Substitutions in a nanobody against a Pseudomonas phage protein

The target is a phage tail assembly chaperone-like domain-containing protein from an unclassified Pseudomonas.

Target sequence: MPALVDVADQDDERAADEERYWRDTEIESIKWLRERHRDETEQAQKNTLTVDQYKELLAYIQTLRDWPQLEGFPGAEHRPVAPPWIAEHIRSGH

Starting nanobody, numbered sequentially rather than by an antibody scheme: QVQLQESGGGLVQPGGSLRLSCAASGSIDDDTLMGWYRQDPGKGRELVALILGDGTAWYAGSVKGRFTISRDNAKNTVYLEMSSLKPEDTAVYYCNAADLDLDPGEERFWGQGTQVTVSS

In silico complex, binder last:
């Protein structure tokens, strides 16, 4: 079997696998924000995220879950874009 | 377990309005995110709008100000009110439900959707 014919197909599958791995890792890194928000609400505490931040977080997580079926997959340049405030929260304590 | 059925698509002129409906067969609770997606033939899907269990909504930039998502939990139904429709809104529209605790690696199954065509 000629290796050159299979290289393009293997590169496509490798890119898709890498993007699924990135997506899983990204969700894992931020899902604690959702868990904290739910815990704070259940304990009648003031939420650390604003209402707008929370809805942006949920939309981002859902877009990440759907990434393999979205336009541009598996191109890394087309990855879902995180809300800007997320990097600040990850850096500051988690 | 949850079965979803889209309806309400059709042919409209630019500037027109449509209301899409998505009827769910199972219970929808606060952990169920409902959403509308759209897809052109041969392209990937685009997330259009999401609605949380408490009614809070998020919109993609391309439709913000023109589309409104809402839910009627008593009827297990989600709506997409579309106004100021443009030819680029032409697509098959799908609704989908997500449990936020589901494994992100699981693929979702999509129904047939409802066709929206914006043409003069």
């Amino acid at each position: 079997m000629p290796a050159l014919v299979d290289v393009a197909d293997q590169d496509d599958e490798r890119a898709a696998d890498e993007e699924r791995y990135w997506r899983d890792t990204e969700i894992e890194s931020i899902k604690w924000l959702r868990e904290r928000h739910r815990d704070e609400t259940e304990q009648a505490q003031k939420n650390t995220l604003t209402v707008d931040q929370y809805k942006e977080l949920l939309a981002y997580i859902q877009t990440l879950r759907d990434w393999p079926q979205l336009e541009g997959f598996p191109g890394a340049e087309h990855r879902p874009v995180a809300p800007p405030w997320i990097a600040e929260h990850i850096r500051s304590g988690h | 377990q949850v079965q979803l059925q889209e309806s309400g698509g059709g042919l409209v002129q630019p500037g027109g309005s449509l209301r899409l409906s998505c009827a769910a067969s199972g219970s929808i609770d606060d952990d169920t995110l409902m959403g509308w997606y759209r897809q052109d033939p041969g392209k990937g899907r685009e997330l259009v709008a999401l609605i949380l269990g408490d009614g809070t909504a998020w919109y993609a930039g391309s439709v913000k100000g023109r589309f409104t998502i809402s839910r009627d939990n008593a009827k297990n139904t989600v709506y997409l009110e579309m106004s100021s429709l443009k030819p680029e809104d032409t697509a098959v529209y799908y609704c989908n439900a997500a449990d936020l605790d589901l494994d992100p690696g699981e693929e979702r199954f999509w129904g047939q959707g409802t066709q929206v065509t914006v043409s003069s």

Every structure and effect here comes from comparing computer predictions, and none is measured.

Q: The binder's D103, in CDR3, has no steady target contact. Going by the prediction, would I regret ordering D to E at position 103?

A: Not really; predicted binding is about unchanged. The longer acid finds no steady partner either, so the starting design remains the parent.

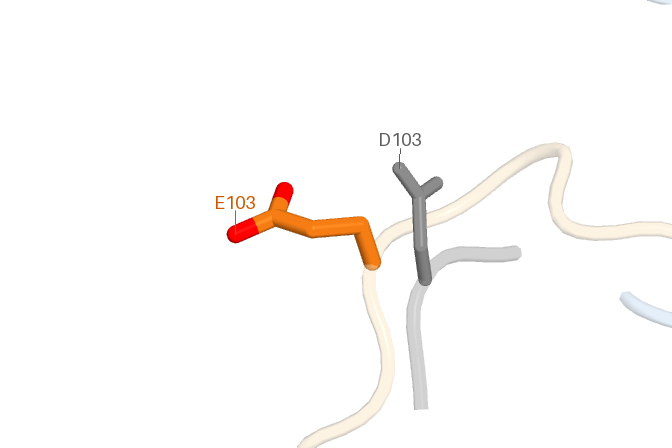
D to E at position 103, with no target residue near enough to draw; close-ups show old side chains in gray, new ones in orange and target residues in blue. In every panel, a dashed line is a polar contact in that particular model; only those that persist from model to model count as bonds in the text.

Q: The binder's D99, in CDR3, makes a backbone hydrogen bond to target R65. Is the mutant with D to E at position 99 a stronger predicted binder?

A: No, it is predicted to bind about as well, and the parent stays. E99 only grazes R65, and binder W110 stops packing on target Q69. Neither lost contact seems essential.

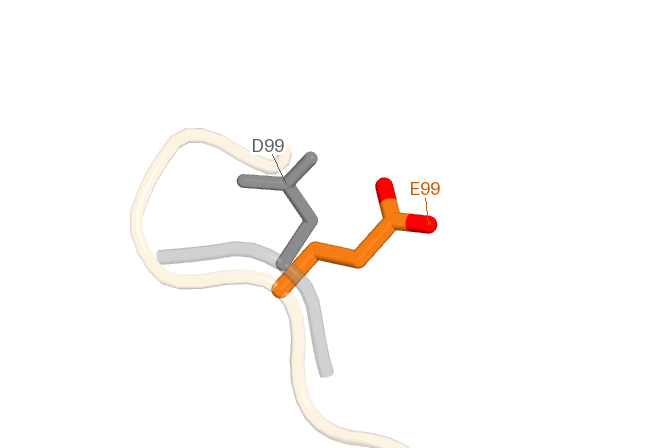
D to E at position 99, with no target residue near enough to draw.

Q: The binder's W58, in CDR2, packs on target A59. In CDR3, A98 brushes target Q62 and R65, and E107 brushes target R20 and Q69. What happens with W to L at position 58, A to L at 98 and E to N at 107?

A: Predicted binding gets much weaker, and the mutant is dropped. No reliable pose emerges, so there are no contacts to show which substitution is responsible.

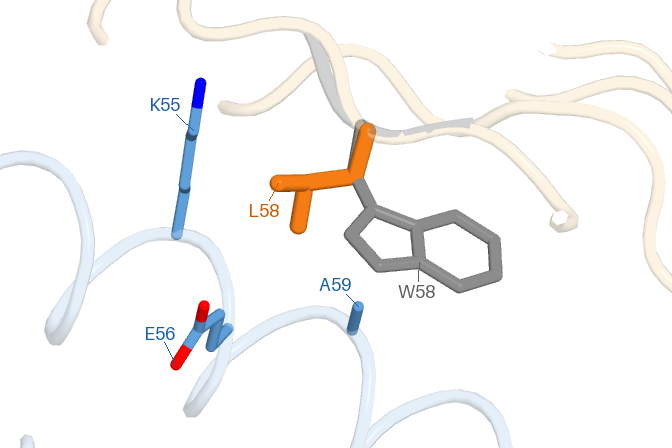
W to L at position 58, laid onto the parent's pose beside target K55, E56 and A59.

Q: In the binder's CDR3, L100 packs on target R34 and L58, and R108 forms a salt bridge with target D66. Would I regret L to S at position 100 with R to F at 108?

A: Probably; predicted binding gets worse, and the docking is uncertain. Serine offers little packing surface and phenylalanine cannot pair with an acid, so either could be at fault.

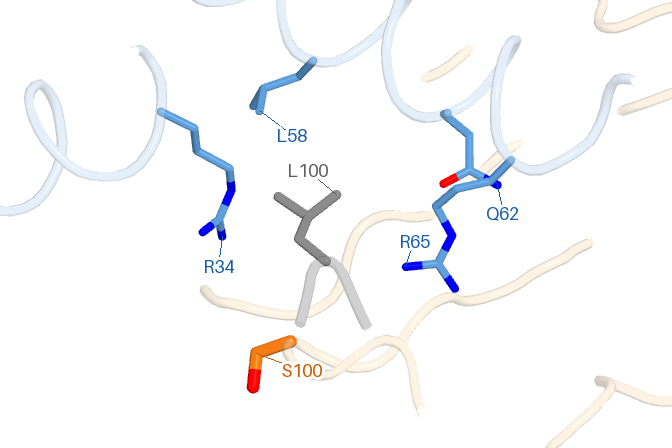
L to S at position 100, laid onto the parent's pose near target R34, L58, Q62 and R65.

Q: Back to the binder's W58, which rests on target A59. Does W to H at position 58, alone, make a stronger binder?

A: No, it is predicted to be far weaker and has no dependable pose. A small target side chain like alanine leaves room for a broad ring to lie against the helix, and histidine is probably too small and polar to do that job.

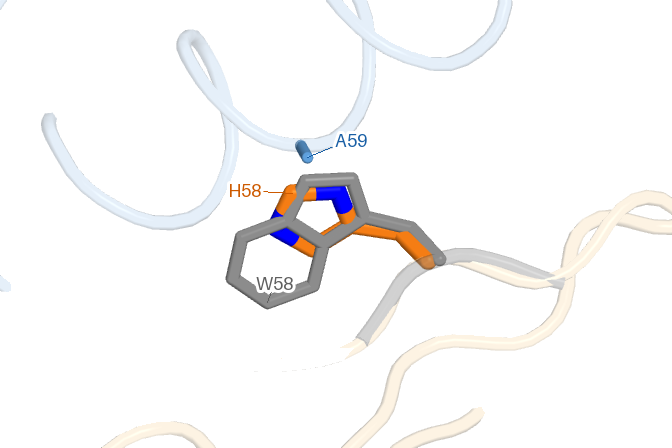
W to H at position 58, laid onto the parent's pose next to target A59.

Q: The binder's L52, in CDR2, packs on target L58, while A98 only skims target Q62 and R65. What happens with L to A at position 52 and A to N at 98?

A: Predicted binding improves greatly, and this mutant becomes the parent. A52 hardly reaches L58, but N98 hydrogen bonds to target Q62, R65 and D66 and packs on the first two. In the binder's framework, Y37 now packs on target L70, and L47 on target Q62 and T63. Hydrogen bonds from binder Y37 to Q62 and from binder P104's backbone to target R23 disappear.

An amide both donates and accepts hydrogen bonds, which plausibly suits this polar patch, though the two substitutions share the credit.

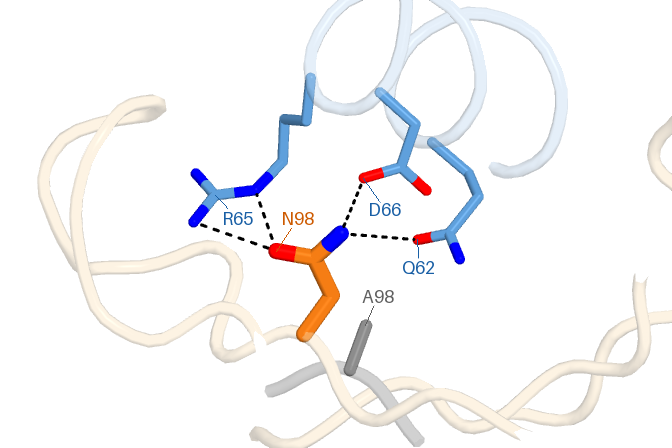
A to N at position 98, with target Q62, R65 and D66.

Q: The binder's N98 now bonds to target Q62, R65 and D66, and its P104, in CDR3, packs on target R23 and I27. Would I regret N to Q at position 98 with P to L at 104?

A: Probably; modelled binding is worse, so the parent stays. Q98 keeps only a faint contact with R65, and L104 just brushes target D24 and I27. The longer amide may fit poorly, or the loop may need proline's rigidity.

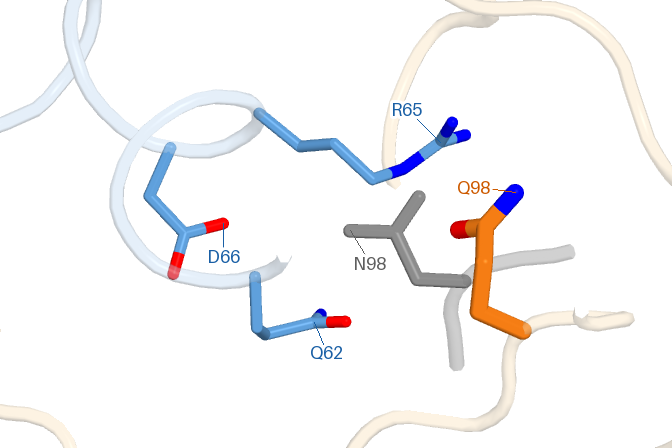
N to Q at position 98, with target Q62, R65 and D66.

Q: The binder's T56, in CDR2, packs on target Y54 and K55, and its L102, in CDR3, makes a backbone hydrogen bond to target R65. Is T to F at position 56 with L to D at 102 a stronger combination?

A: No, it's a weaker binder in the prediction. F56 adds packing on target V51 and D102 keeps the backbone bond, but binder Y37 and L47 lose packing. Local gains may come at the framework's expense.

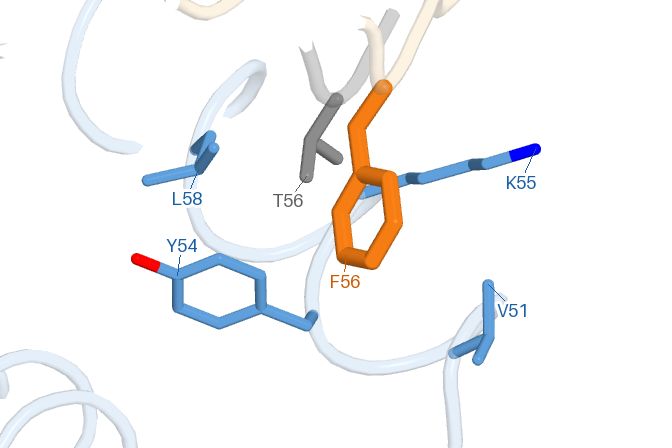
T to F at position 56, with target V51, Y54, K55 and L58.

Q: Binder T56 lies against target Y54 and K55, and binder N98 bonds to target Q62, R65 and D66. What happens with T to S at position 56 and N to T at 98?

A: Predicted binding gets weaker. S56 barely reaches K55. T98 packs on Q62 but hydrogen bonds only to R65, and framework packing thins again. A missing methyl at 56 and a shorter reach at 98 could each contribute.

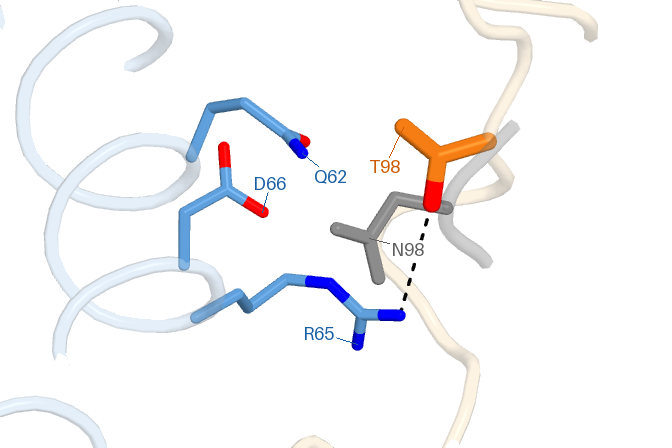
N to T at position 98, with target Q62, R65 and D66.

Q: The binder's P104 sits on target R23 and I27. Would I regret P to L at position 104 by itself?

A: Probably; computed binding gets worse. L104 leaves both partners and only grazes target R65, while binder N98 loses its bond to target D66. Proline likely holds the loop in shape. This substitution could also account for the earlier decline when it came with glutamine at 98.

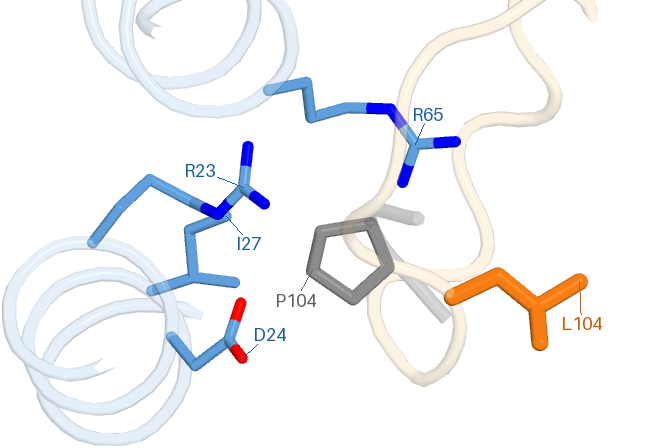
P to L at position 104, with target R23, D24, I27 and R65.

Q: Binder A52 lightly touches target L58, binder N98 bonds to target Q62, R65 and D66, and binder D99's backbone bonds to R65. Do A to Y at position 52, N to W at 98 and D to W at 99 make a stronger binder?

A: No, the prediction is far weaker, with no trustworthy pose. Large rings may crowd the interface, but their separate effects are unknown.

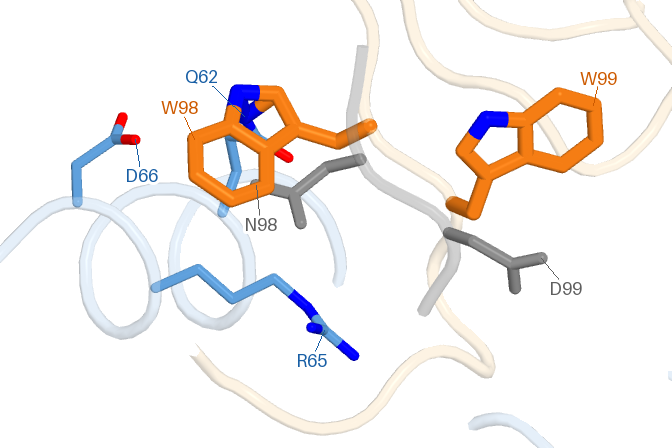
N to W at position 98 and D to W at 99, with target Q62, R65 and D66.

Q: The binder's D99 bonds to target R65 through its backbone. What happens with D to S at position 99?

A: Predicted binding gets weaker. S99 keeps that bond and binder L33 gains packing on target L58, while binder Y37 and L47 lose touch with target L70 and T63. Since glutamate was tolerated in the starting design, negative charge may be what helps near the target's arginines.

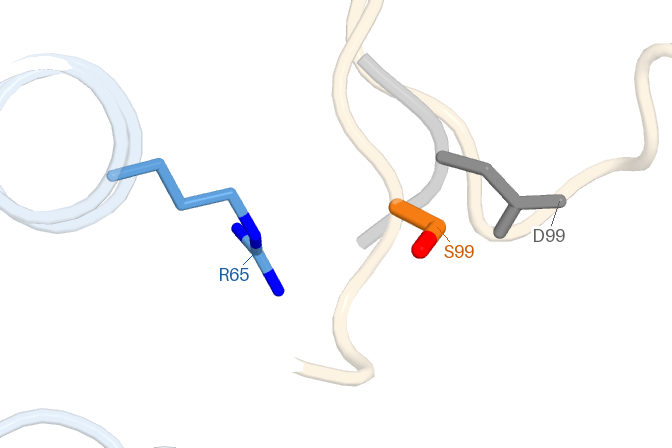
D to S at position 99, with target R65.

Q: Binder W58 packs on target K55 and A59, binder N98 bonds to target Q62, R65 and D66, and binder P104 packs on target R23 and I27. Would I regret W to H at position 58, N to F at 98 and P to G at 104?

A: Very probably; predicted binding is far worse, and the complex cannot be placed with confidence. Histidine at 58 was enough for that in the starting design, so this says little about the other substitutions.

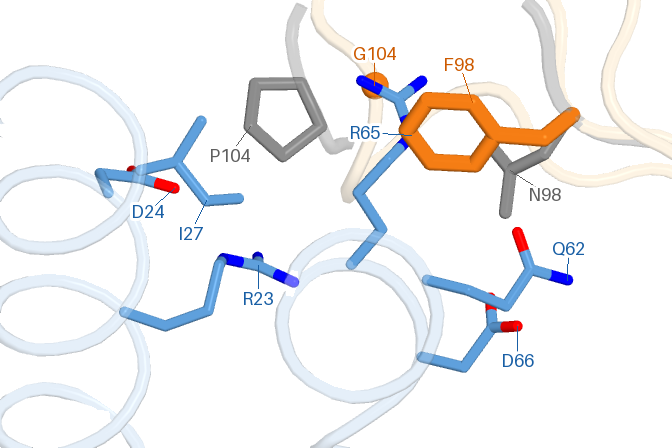
N to F at position 98 and P to G at 104, laid onto the parent's pose near target R23, D24, I27, Q62, R65 and D66.

Q: The binder's L50, in CDR2, packs on target L58, A59 and Q62. Does L to W at position 50 give a stronger binder?

A: No, it is predicted to be much weaker. W50 keeps those partners and adds target K55, which also bonds to binder A57's backbone. However, Y37 and L47 lose packing, and binder N96 loses its bond to Q62. The bulky ring may wedge the neighbouring surfaces apart.

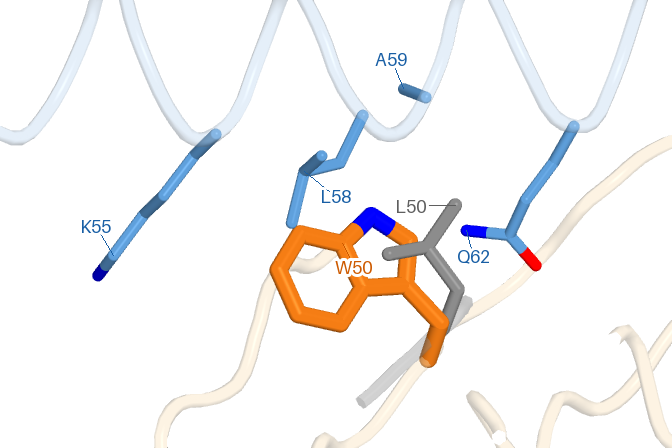
L to W at position 50, with target K55, L58, A59 and Q62.

Q: The binder's N96, at the base of CDR3, hydrogen bonds to target Q62 and D66. What happens with N to T at position 96?

A: Predicted binding improves, and this mutant becomes the parent. T96 has no steady target contact, and binder N98 loses its packing on Q62 and its bonds to target R65 and D66. The contacts don't explain the gain.

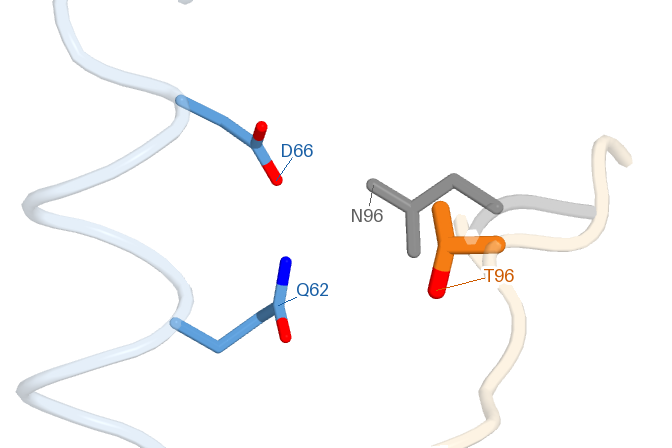
N to T at position 96, with target Q62 and D66.

Q: Binder L33, in CDR1, packs on target Q62, and binder T96 has no steady partner. Binder R108 forms a salt bridge with target D66 and a backbone bond to target Q69. Would I regret L to E at position 33, T to N at 96 and R to Q at 108?

A: No, predicted binding improves, and this becomes the parent. The pose shifts. E33 forms a salt bridge with target R65, the restored N96 bonds to Q62, and Q108 packs on R65 and bonds to D66. Binder D30's backbone gains a bond to target R38, while binder D101 loses its salt bridge with target R34. Adding an acid and removing a positive charge near R65 plausibly helps, but no substitution is isolated.

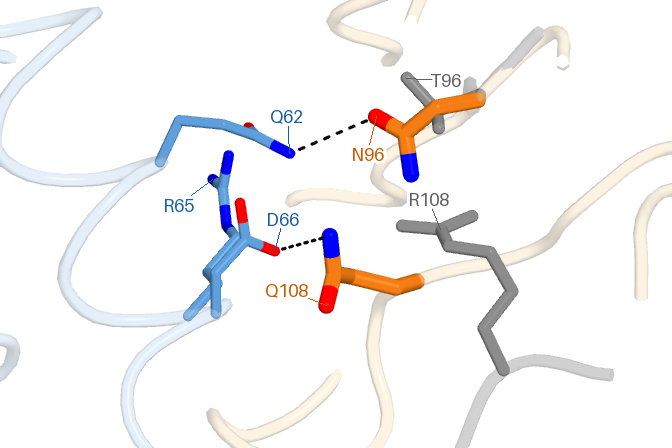
R to Q at position 108 and T to N at 96, with the earlier binder laid onto the mutant's pose near target Q62, R65 and D66.

Q: Binder D30, in CDR1, makes a backbone bond to target R38. In CDR3, L100 packs on target R34 and R38, and G105 skims target R23 and D24. Do D to G at position 30, L to F at 100 and G to Q at 105 make a stronger binder?

A: No, it's a weaker predicted binder. G30 loses steady contact, F100 packs on target R34, I61 and R65, and Q105 just brushes D24. Binder E33 switches its salt bridge from R65 to R34, and binder E107 loses its own with R65. The ring may disturb those charge pairs, though the other substitutions could matter too.

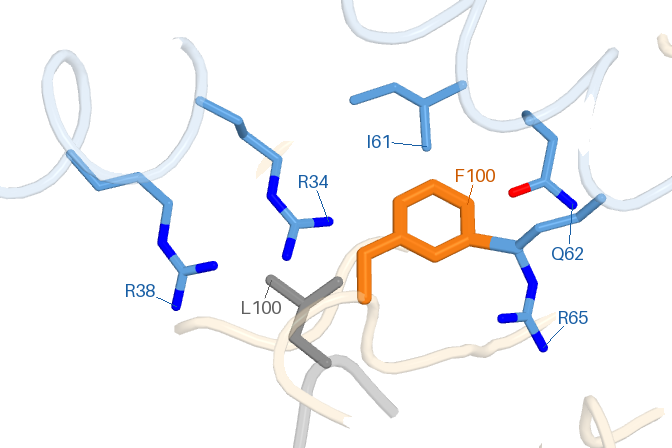
L to F at position 100, with target R34, R38, I61, Q62 and R65.

The best design is the last parent. Relative to the start, it carries L to E at position 33, L to A at 52, A to N at 98 and R to Q at 108. It is predicted to bind far better, with a confidently modelled interface.

Final sequence: QVQLQESGGGLVQPGGSLRLSCAASGSIDDDTEMGWYRQDPGKGRELVALIAGDGTAWYAGSVKGRFTISRDNAKNTVYLEMSSLKPEDTAVYYCNANDLDLDPGEEQFWGQGTQVTVSS

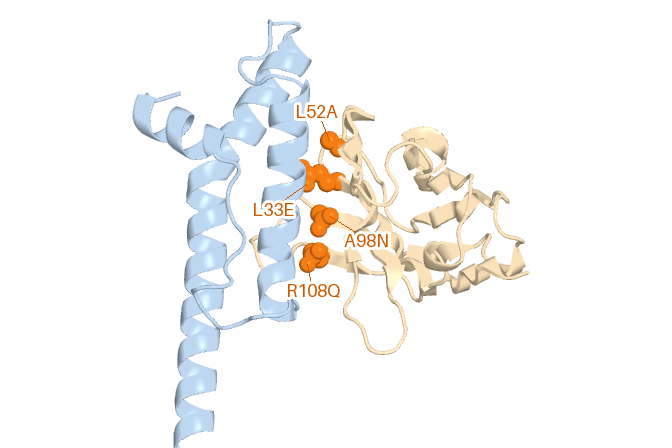
The whole final complex, with the target in pale blue, the binder in pale orange and side chains that differ from the start as orange spheres.

The predictions favor a binder that meets the target's helical Q62, R65 and D66 with polar side chains: Y37, the amides N96, N98 and Q108, and the acids E33 and E107 against R65. Position 96 is negotiable, since threonine did better in one parent. Acids also appear to suit the target's other arginines, with binder D31 pairing with target R38, and aspartate is favored over serine at binder position 99.

Along target Y54, K55, L58 and A59, the predictions favor a close fit from binder L50, a small A52, T56 and the broad ring of W58. Binder L47 packs on target Q62, binder L100 on target R34 and R38, and the rigid binder P104 on target D24 and I27.

The clearest things to avoid are histidine at 58, tryptophan at 50, leucine at 104 and serine at 99, each predicted to hurt on its own. Aromatic rings added at 52, 56, 98, 99, 100 or 108 also appear only in weaker predicted binders, though always alongside other substitutions.